The target is the epsilon subunit of F0F1 ATP synthase from Metamycoplasma: MAKLFNITINTPDGLYLDEDIQIATFKTSQGYKGIMANATEFTAAIIPSKLILKYGDNTEKIYYVGTGIIHFKDNYMSIIINEISLTPLQKIKFEENEEAKKYSIIEQFSIKRNLIK

The starting design is a 93-residue minibinder: DEEIEEFIKKLNVKEVLGIYSVEVLVEDKEEIKPVLINFAKPVAKKQAEKYKKEKKFPEIYVYILEEEDDDDKDKITLTAIIVAKDEDEDEDN

Predicted starting complex, target first:
Amino acid sequence: MAKLFNITINTPDGLYLDEDIQIATFKTSQGYKGIMANATEFTAAIIPSKLILKYGDNTEKIYYVGTGIIHFKDNYMSIIINEISLTPLQKIKFEENEEAKKYSIIEQFSIKRNLIK
Amino acid sequence: DEEIEEFIKKLNVKEVLGIYSVEVLVEDKEEIKPVLINFAKPVAKKQAEKYKKEKKFPEIYVYILEEEDDDDKDKITLTAIIVAKDEDEDEDN
Repeated sequence: MAKLFNITINTPDGLYLDEDIQIATFKTSQGYKGIMANATEFTAAIIPSKLILKYGDNTEKIYYVGTGIIHFKDNYMSIIINEISLTPLQKIKFEENEEAKKYSIIEQFSIKRNLIK
Repeated sequence: DEEIEEFIKKLNVKEVLGIYSVEVLVEDKEEIKPVLINFAKPVAKKQAEKYKKEKKFPEIYVYILEEEDDDDKDKITLTAIIVAKDEDEDEDN
């Protein structure tokens, strides 16, 4: 019996996919990783590669992805990714000339309070 | 998340356009934070384009918050908050 976990994938256009799967295989800077249900929590950056989803009936789908972040906790996998397609991405590279100047006020705050002890 | 809600309230924003949070190990922060920022930028751009269709030009800000957990100091939460603030043009005057 295959144990399943939920995966969601969000792109800048919104929610792309929300499904229950058996195994997710993806590439990080440290190589490919395969994640099954009940894996321990992690967060990693995804680099351009294939994202392979294996379903409970053992069918597989292959997605071609750009860069993003994957988080897994408590059998919930959340991916935010800049580009995803069922066909190979000829130019997976994120466009660096997107002007951050209109969005240039990137303020970084450290919130160190734990008011509820 | 009370800290994020309190932070957003202080901003006095027109609209919250997106909130994206990830928990990371502190040692991975410098790898993950740029990726989160690079995801938030196109989200902000698409929202700016939606406003432009309505002939509106709010200022759109991306805030990156780091939240520490006193109970688990090996982890932090990185949050990208995308907001629209009132337009500087004073169109309603």

The binder's second helix lies across a largely nonpolar patch formed by the target's Pro12, Ala45, Ile69, Ile80 and Ile81, with the charged Asp13 at its edge. The binder's second strand runs alongside the target's C-terminal stretch, around Ile105 to Phe109. Every structure and every change in binding described here is computed, and none is measured.

Is binding diminished with tyrosine in place of the binder's Phe39 and asparagine in place of its Asp70? Yes, it is predicted to weaken. Phe39, on the second helix, rests against the target's Thr11, Pro12, Ile80 and Ile81, while Asp70 sits in a loop with no lasting contact. The variant has no reliable modelled placement. An added hydroxyl may suit that greasy patch poorly, but this step cannot separate the two replacements.

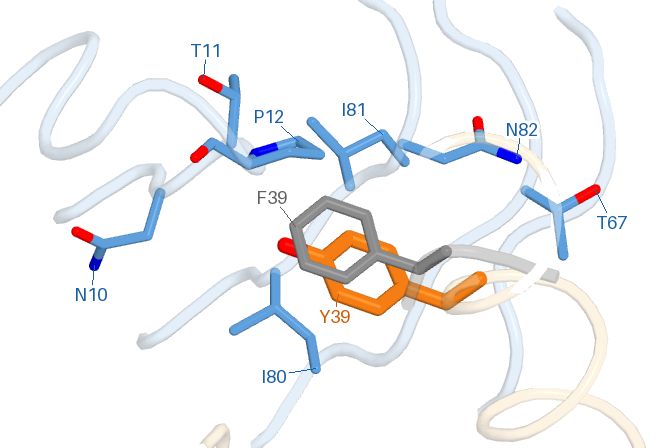
Tyrosine in place of Phe39 near the target's Pro12, Ile80 and Ile81, with the old side chain gray, the new one orange and target residues blue. Each close-up shows one of several predicted models, with close polar atoms joined by dashes; a bond that most other predictions lack is treated as absent in the text.

Could arginine in place of the binder's Pro42 boost binding? Yes, a large gain is predicted. Proline touches only the target's Pro12. Arginine keeps that contact, reaches Asn82 and forms a salt bridge with Glu83, while the binder's Asn38 gains a hydrogen bond to the same Asn82. Removing a proline may also steady the helix. This becomes the working design.

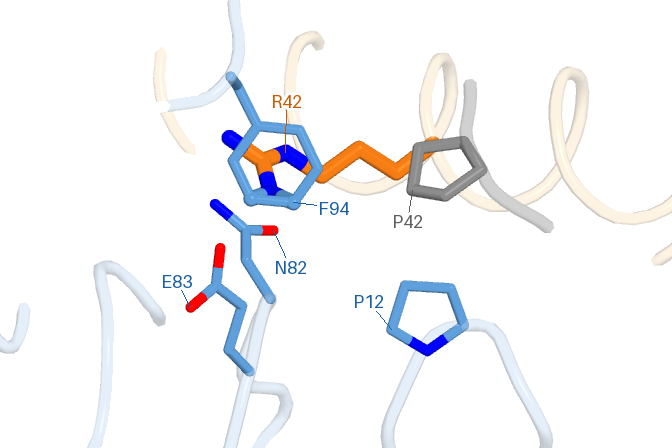
Arginine in place of Pro42, with the target's Pro12, Asn82 and Glu83.

How does a binder with isoleucine in place of Phe39 and histidine in place of Lys46 compare with the working design? It falls far short in predicted affinity. Isoleucine touches the target's Gly68, Ile69 and Ile80 but gives up Thr11, Pro12 and Ile81. Histidine, further along the helix, offers the target's Asp13 a hydrogen bond where lysine made a salt bridge. Either loss could matter, and contacts gained elsewhere do not appear to compensate.

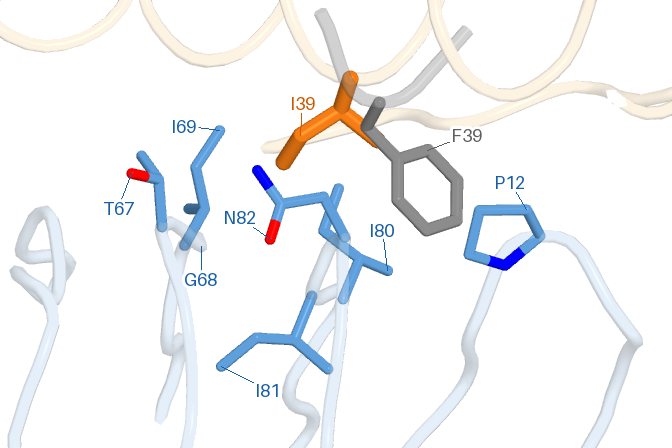
Isoleucine in place of Phe39, with the target's Pro12, Gly68, Ile69 and Ile80.

Would valine in place of the binder's Phe39, together with serine in place of its Leu65, disrupt binding? Yes, severely, in the prediction, and no dependable arrangement of the complex emerges. Leu65, on the second strand, only grazes the target's Ser110, so the loss of the well-packed phenyl ring is the likelier cause.

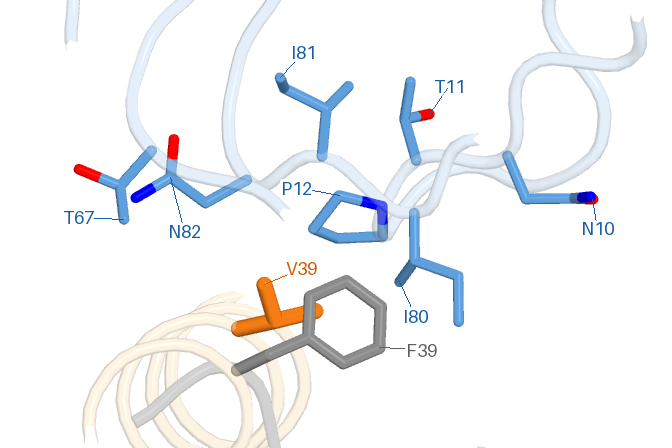
Valine in place of Phe39, with the target's Thr11, Pro12, Ile80 and Ile81.

How does binding shift, if at all, with lysine in place of the binder's Glu23 and alanine in place of its Glu66? The computed binding shifts downward. On the first strand, Glu23 lies near the target's like-charged Glu41 but forms a salt bridge with its Lys73. Lysine removes both the repulsion and the bridge, keeping the backbone hydrogen bond to the target's Thr43. Position 66, on the second strand, makes only glancing contact before and after. The binder also moves on the target, so the cause is hard to assign.

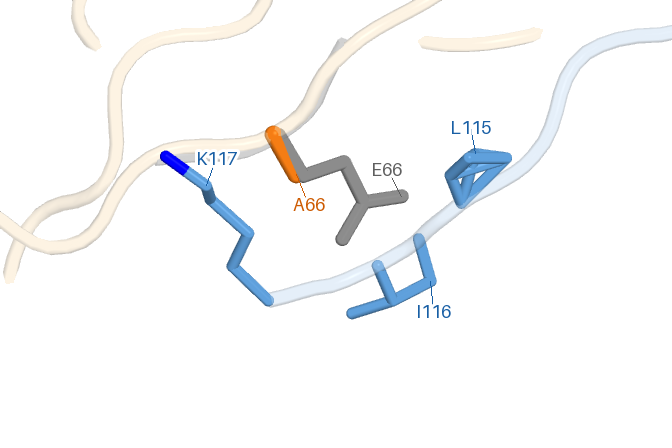
Alanine in place of Glu66 near the target's Leu115, Ile116 and Lys117, with the old binder laid onto the new pose.

Is binding diminished by valine in place of the binder's Phe39 on its own? Yes, the predicted loss is large, again without a trustworthy placement. The replacement therefore does harm without any change at Leu65. Valine is probably too small to span the target surface from Pro12 to Ile81.

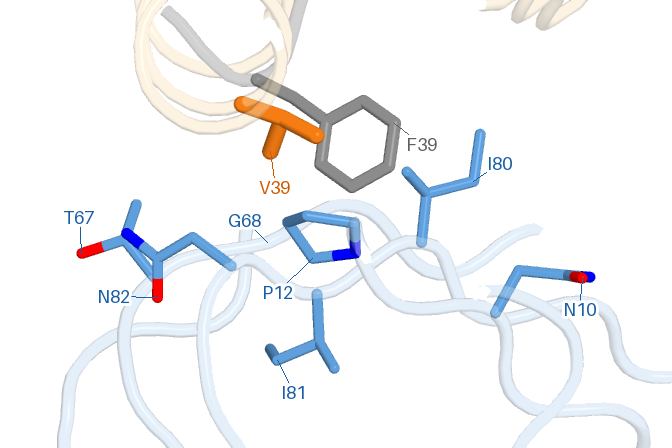
Valine in place of Phe39, with the target's Pro12, Ile80, Ile81 and Asn82.

Could asparagine in place of the binder's Arg42 and isoleucine in place of its Glu67 strengthen binding? Yes, binding is expected to improve. Asparagine gives up the salt bridge to the target's Glu83, but stays against Pro12 and hydrogen bonds to Asn82. On the second strand, Glu67 had no steady partner, whereas isoleucine lies against the target's Arg113. Neither replacement can take the credit alone, though the Glu83 bridge is evidently dispensable in this combination. Both are carried forward.

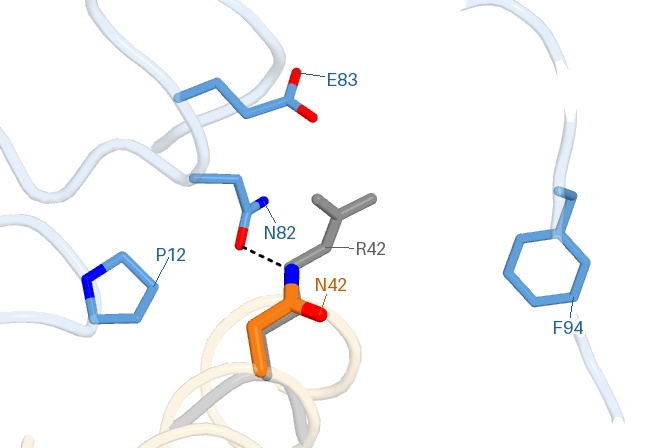
Asparagine in place of Arg42, with the target's Pro12, Asn82 and Glu83.

How does serine in place of the binder's Glu31 measure up against the working design? Its modelled affinity is much lower. From the second helix, glutamate hydrogen bonds to the target's Ser29 and leans on Ala45. Serine loses the bond and only brushes Ala45, and the binder shifts position. Polarity alone seems insufficient here without the length to reach.

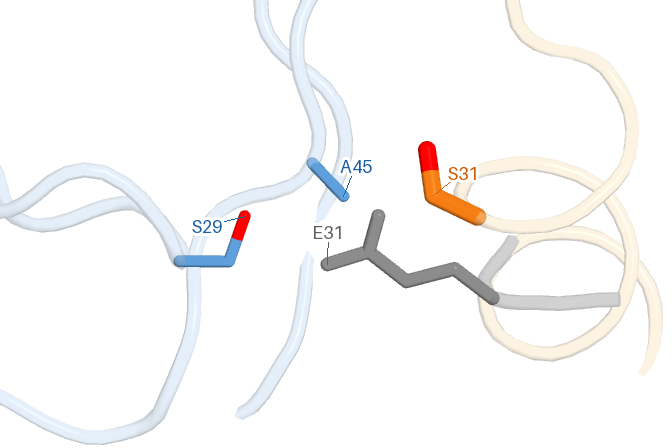
Serine in place of Glu31, with the target's Ser29 and Ala45.

Would arginine in place of the binder's Gln47 disrupt binding? No, predicted binding looks undisturbed. The position is on the second helix, but neither side chain holds a contact with the target, so the new charge has no obvious partner. Gln47 stays.

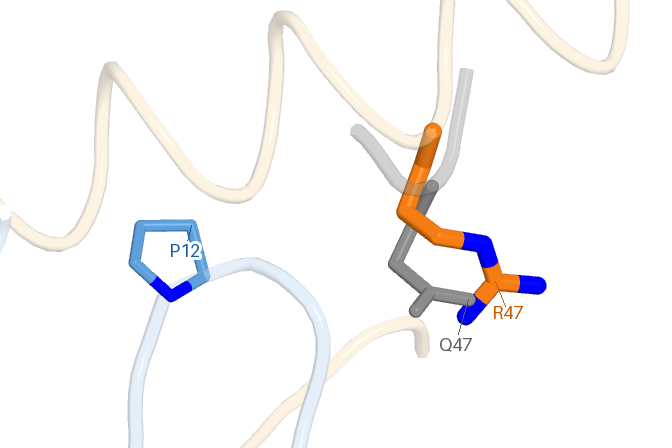
Arginine in place of Gln47, with the target's Pro12.

Which way does binding move, if at all, with leucine in place of the binder's Phe39? It drops sharply in the prediction, leaving no credible model of the complex. In the working design the ring touches the target's Asn82 as well as Thr11, Pro12, Ile80 and Ile81. Leucine is similarly hydrophobic, which suggests that the ring's breadth and flat shape matter too.

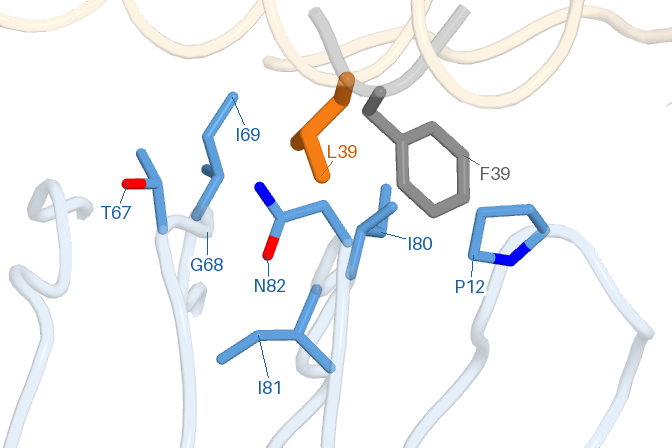
Leucine in place of Phe39, with the target's Pro12, Ile69, Ile80 and Ile81.

Is binding weakened by phenylalanine in place of the binder's Leu65? No, it is computed to be about the same. Leucine by now lies against the target's Phe109 and Ile111, while phenylalanine meets Ile111 and Arg113. This looks like an even trade, and Leu65 is retained.

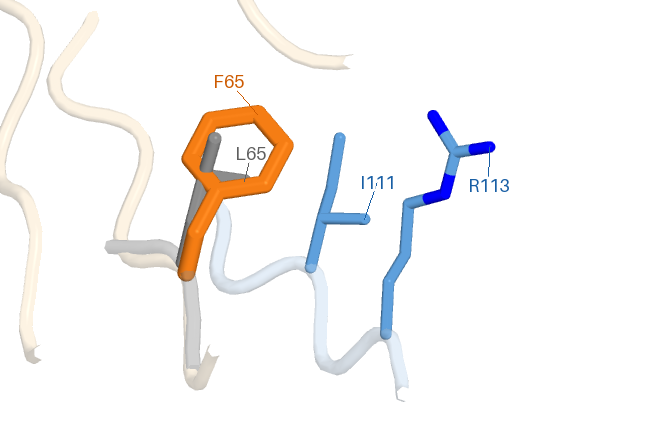
Phenylalanine in place of Leu65 beside the target's Ile111 and Arg113, with the old binder laid onto the new pose.

Could tyrosine in place of the binder's Ile60 boost binding? No, predicted binding stays roughly level. Isoleucine, on the second strand, skims the target's Tyr103, Ser104 and Ile105. With tyrosine there is a backbone hydrogen bond to Ile105, a kind of contact that needs no particular side chain. The working design keeps Ile60.

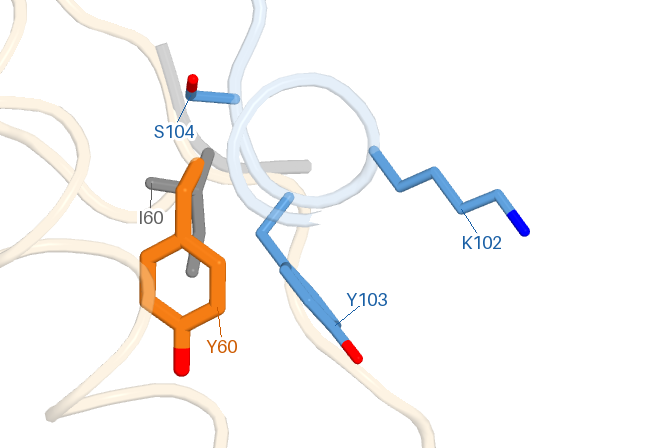
Tyrosine in place of Ile60, with the target's Lys102, Tyr103 and Ser104.

How does arginine in place of the binder's Lys41 compare with the working design? It comes out ahead in predicted affinity. Lysine, on the second helix, touches only the target's Ile106. Arginine adds Ala100 and Lys101, and the binder's Asn42 gains a hydrogen bond to the target's Asn97. The wider contact may outweigh the nearness of Lys101's positive charge. Arg41 joins the working design.

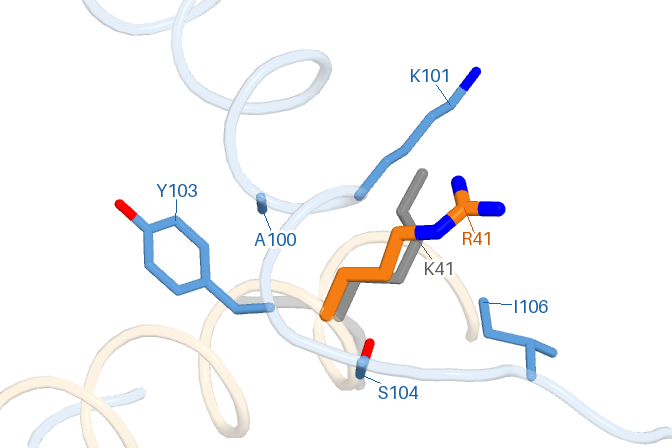
Arginine in place of Lys41, with the target's Ala100, Lys101 and Ile106.

Would aspartate in place of the binder's Glu3 disrupt binding? No, little change is predicted. This residue on the first helix keeps its salt bridge to the target's Arg113, although the shorter side chain no longer nestles against it. Some contacts elsewhere also lapse, including the bond to the target's Asn97, so these may count for little. Glu3 remains.

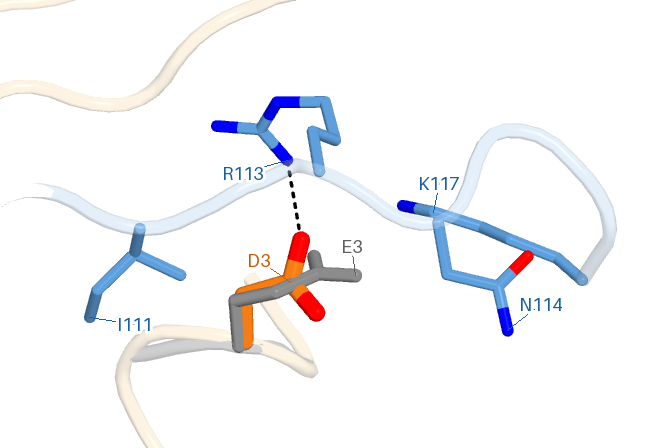
Aspartate in place of Glu3, with the target's Ile111, Arg113 and Asn114.

How does binding respond to leucine in place of the binder's Val24? It is predicted to decline. Both side chains, on the first strand, rest on the target's Thr43, so the local contacts do not explain the result. Further away, the binder's Lys33 loses a hydrogen bond to the target's Gln108, and Arg41 parts from the target's Lys101. The extra bulk may subtly alter the fit.

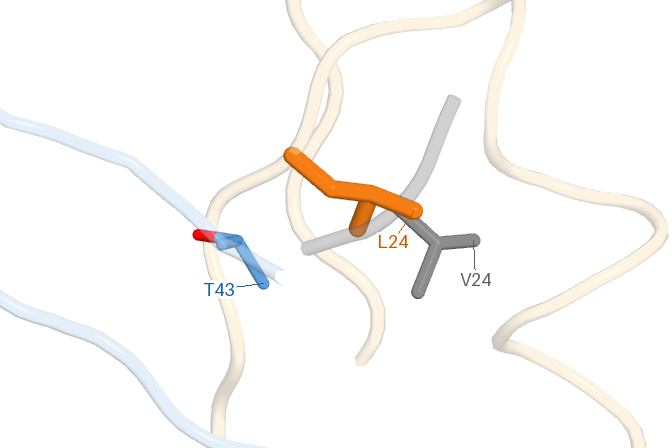
Leucine in place of Val24, with the target's Thr43.

Is binding diminished by histidine in place of the binder's Phe39? Yes, greatly, according to the prediction, and the binder's placement becomes uncertain. Histidine retains a flat ring, but a smaller and more polar one, probably a poor match for the target's Pro12, Ile80 and Ile81.

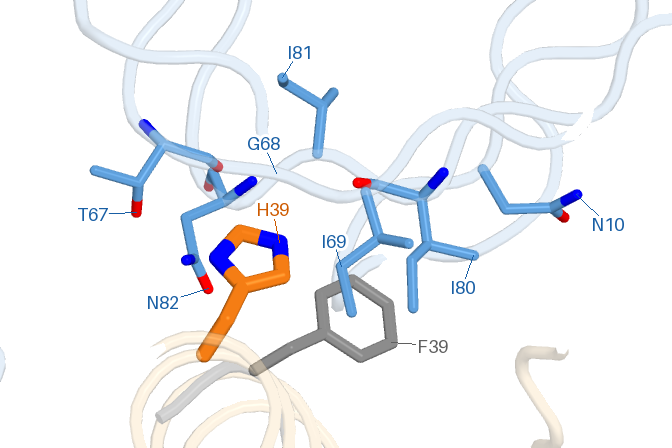
Histidine in place of Phe39 near the target's Ile69, Ile80 and Ile81, with the variant laid onto the earlier design's pose.

Could tyrosine in place of the binder's Lys46 improve binding? No, a steep fall is predicted, with no reliable model of the complex. Lysine lies along the target's Pro12 and pairs its charge with Asp13. Tyrosine cannot make that salt bridge, and its ring may fit the spot badly.

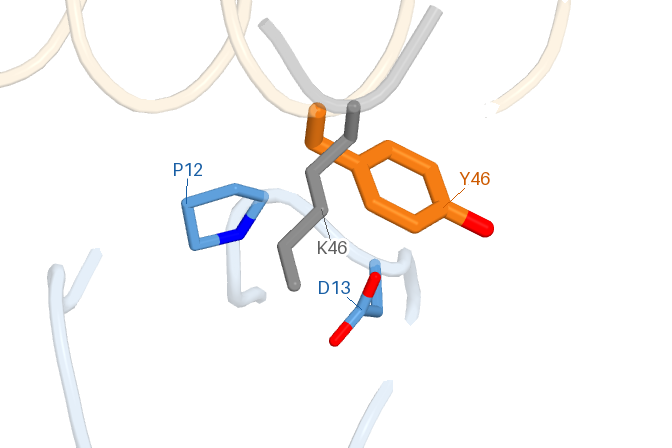
Tyrosine in place of Lys46 near the target's Pro12 and Asp13, with the variant laid onto the earlier design's pose.

The best design overall carries Arg41, Asn42 and Ile67. Its interface is modelled with confidence, and it is predicted to bind far better than the start: DEEIEEFIKKLNVKEVLGIYSVEVLVEDKEEIKPVLINFARNVAKKQAEKYKKEKKFPEIYVYILEIEDDDDKDKITLTAIIVAKDEDEDEDN

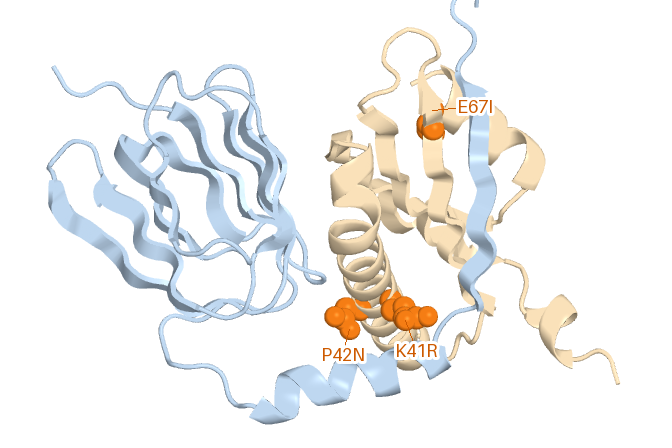
The whole final complex, with the target pale blue, the binder pale orange and the side chains that differ from the start as orange spheres.

For this target, the predictions favor an interface carried by the binder's second helix. They call for phenylalanine at 39, spread over the target's Pro12, Ile80 and Ile81, flanked by glutamate at 31 reaching the target's Ser29 and lysine at 46 pairing with its Asp13. They prefer arginine to lysine at 41, and arginine to proline at 42, with asparagine at 42 better still when combined with isoleucine at 67.

The binder's second strand pairs with the target's backbone from Ile105 to Arg113 and seems more forgiving, accepting aromatic side chains at 60 and 65 without predicted gain. Positions 3 and 47 also tolerate the replacements tried. The predictions argue against a smaller or more polar side chain at 39, serine at 31, tyrosine at 46, leucine at 24, and the pairing of lysine at 23 with alanine at 66.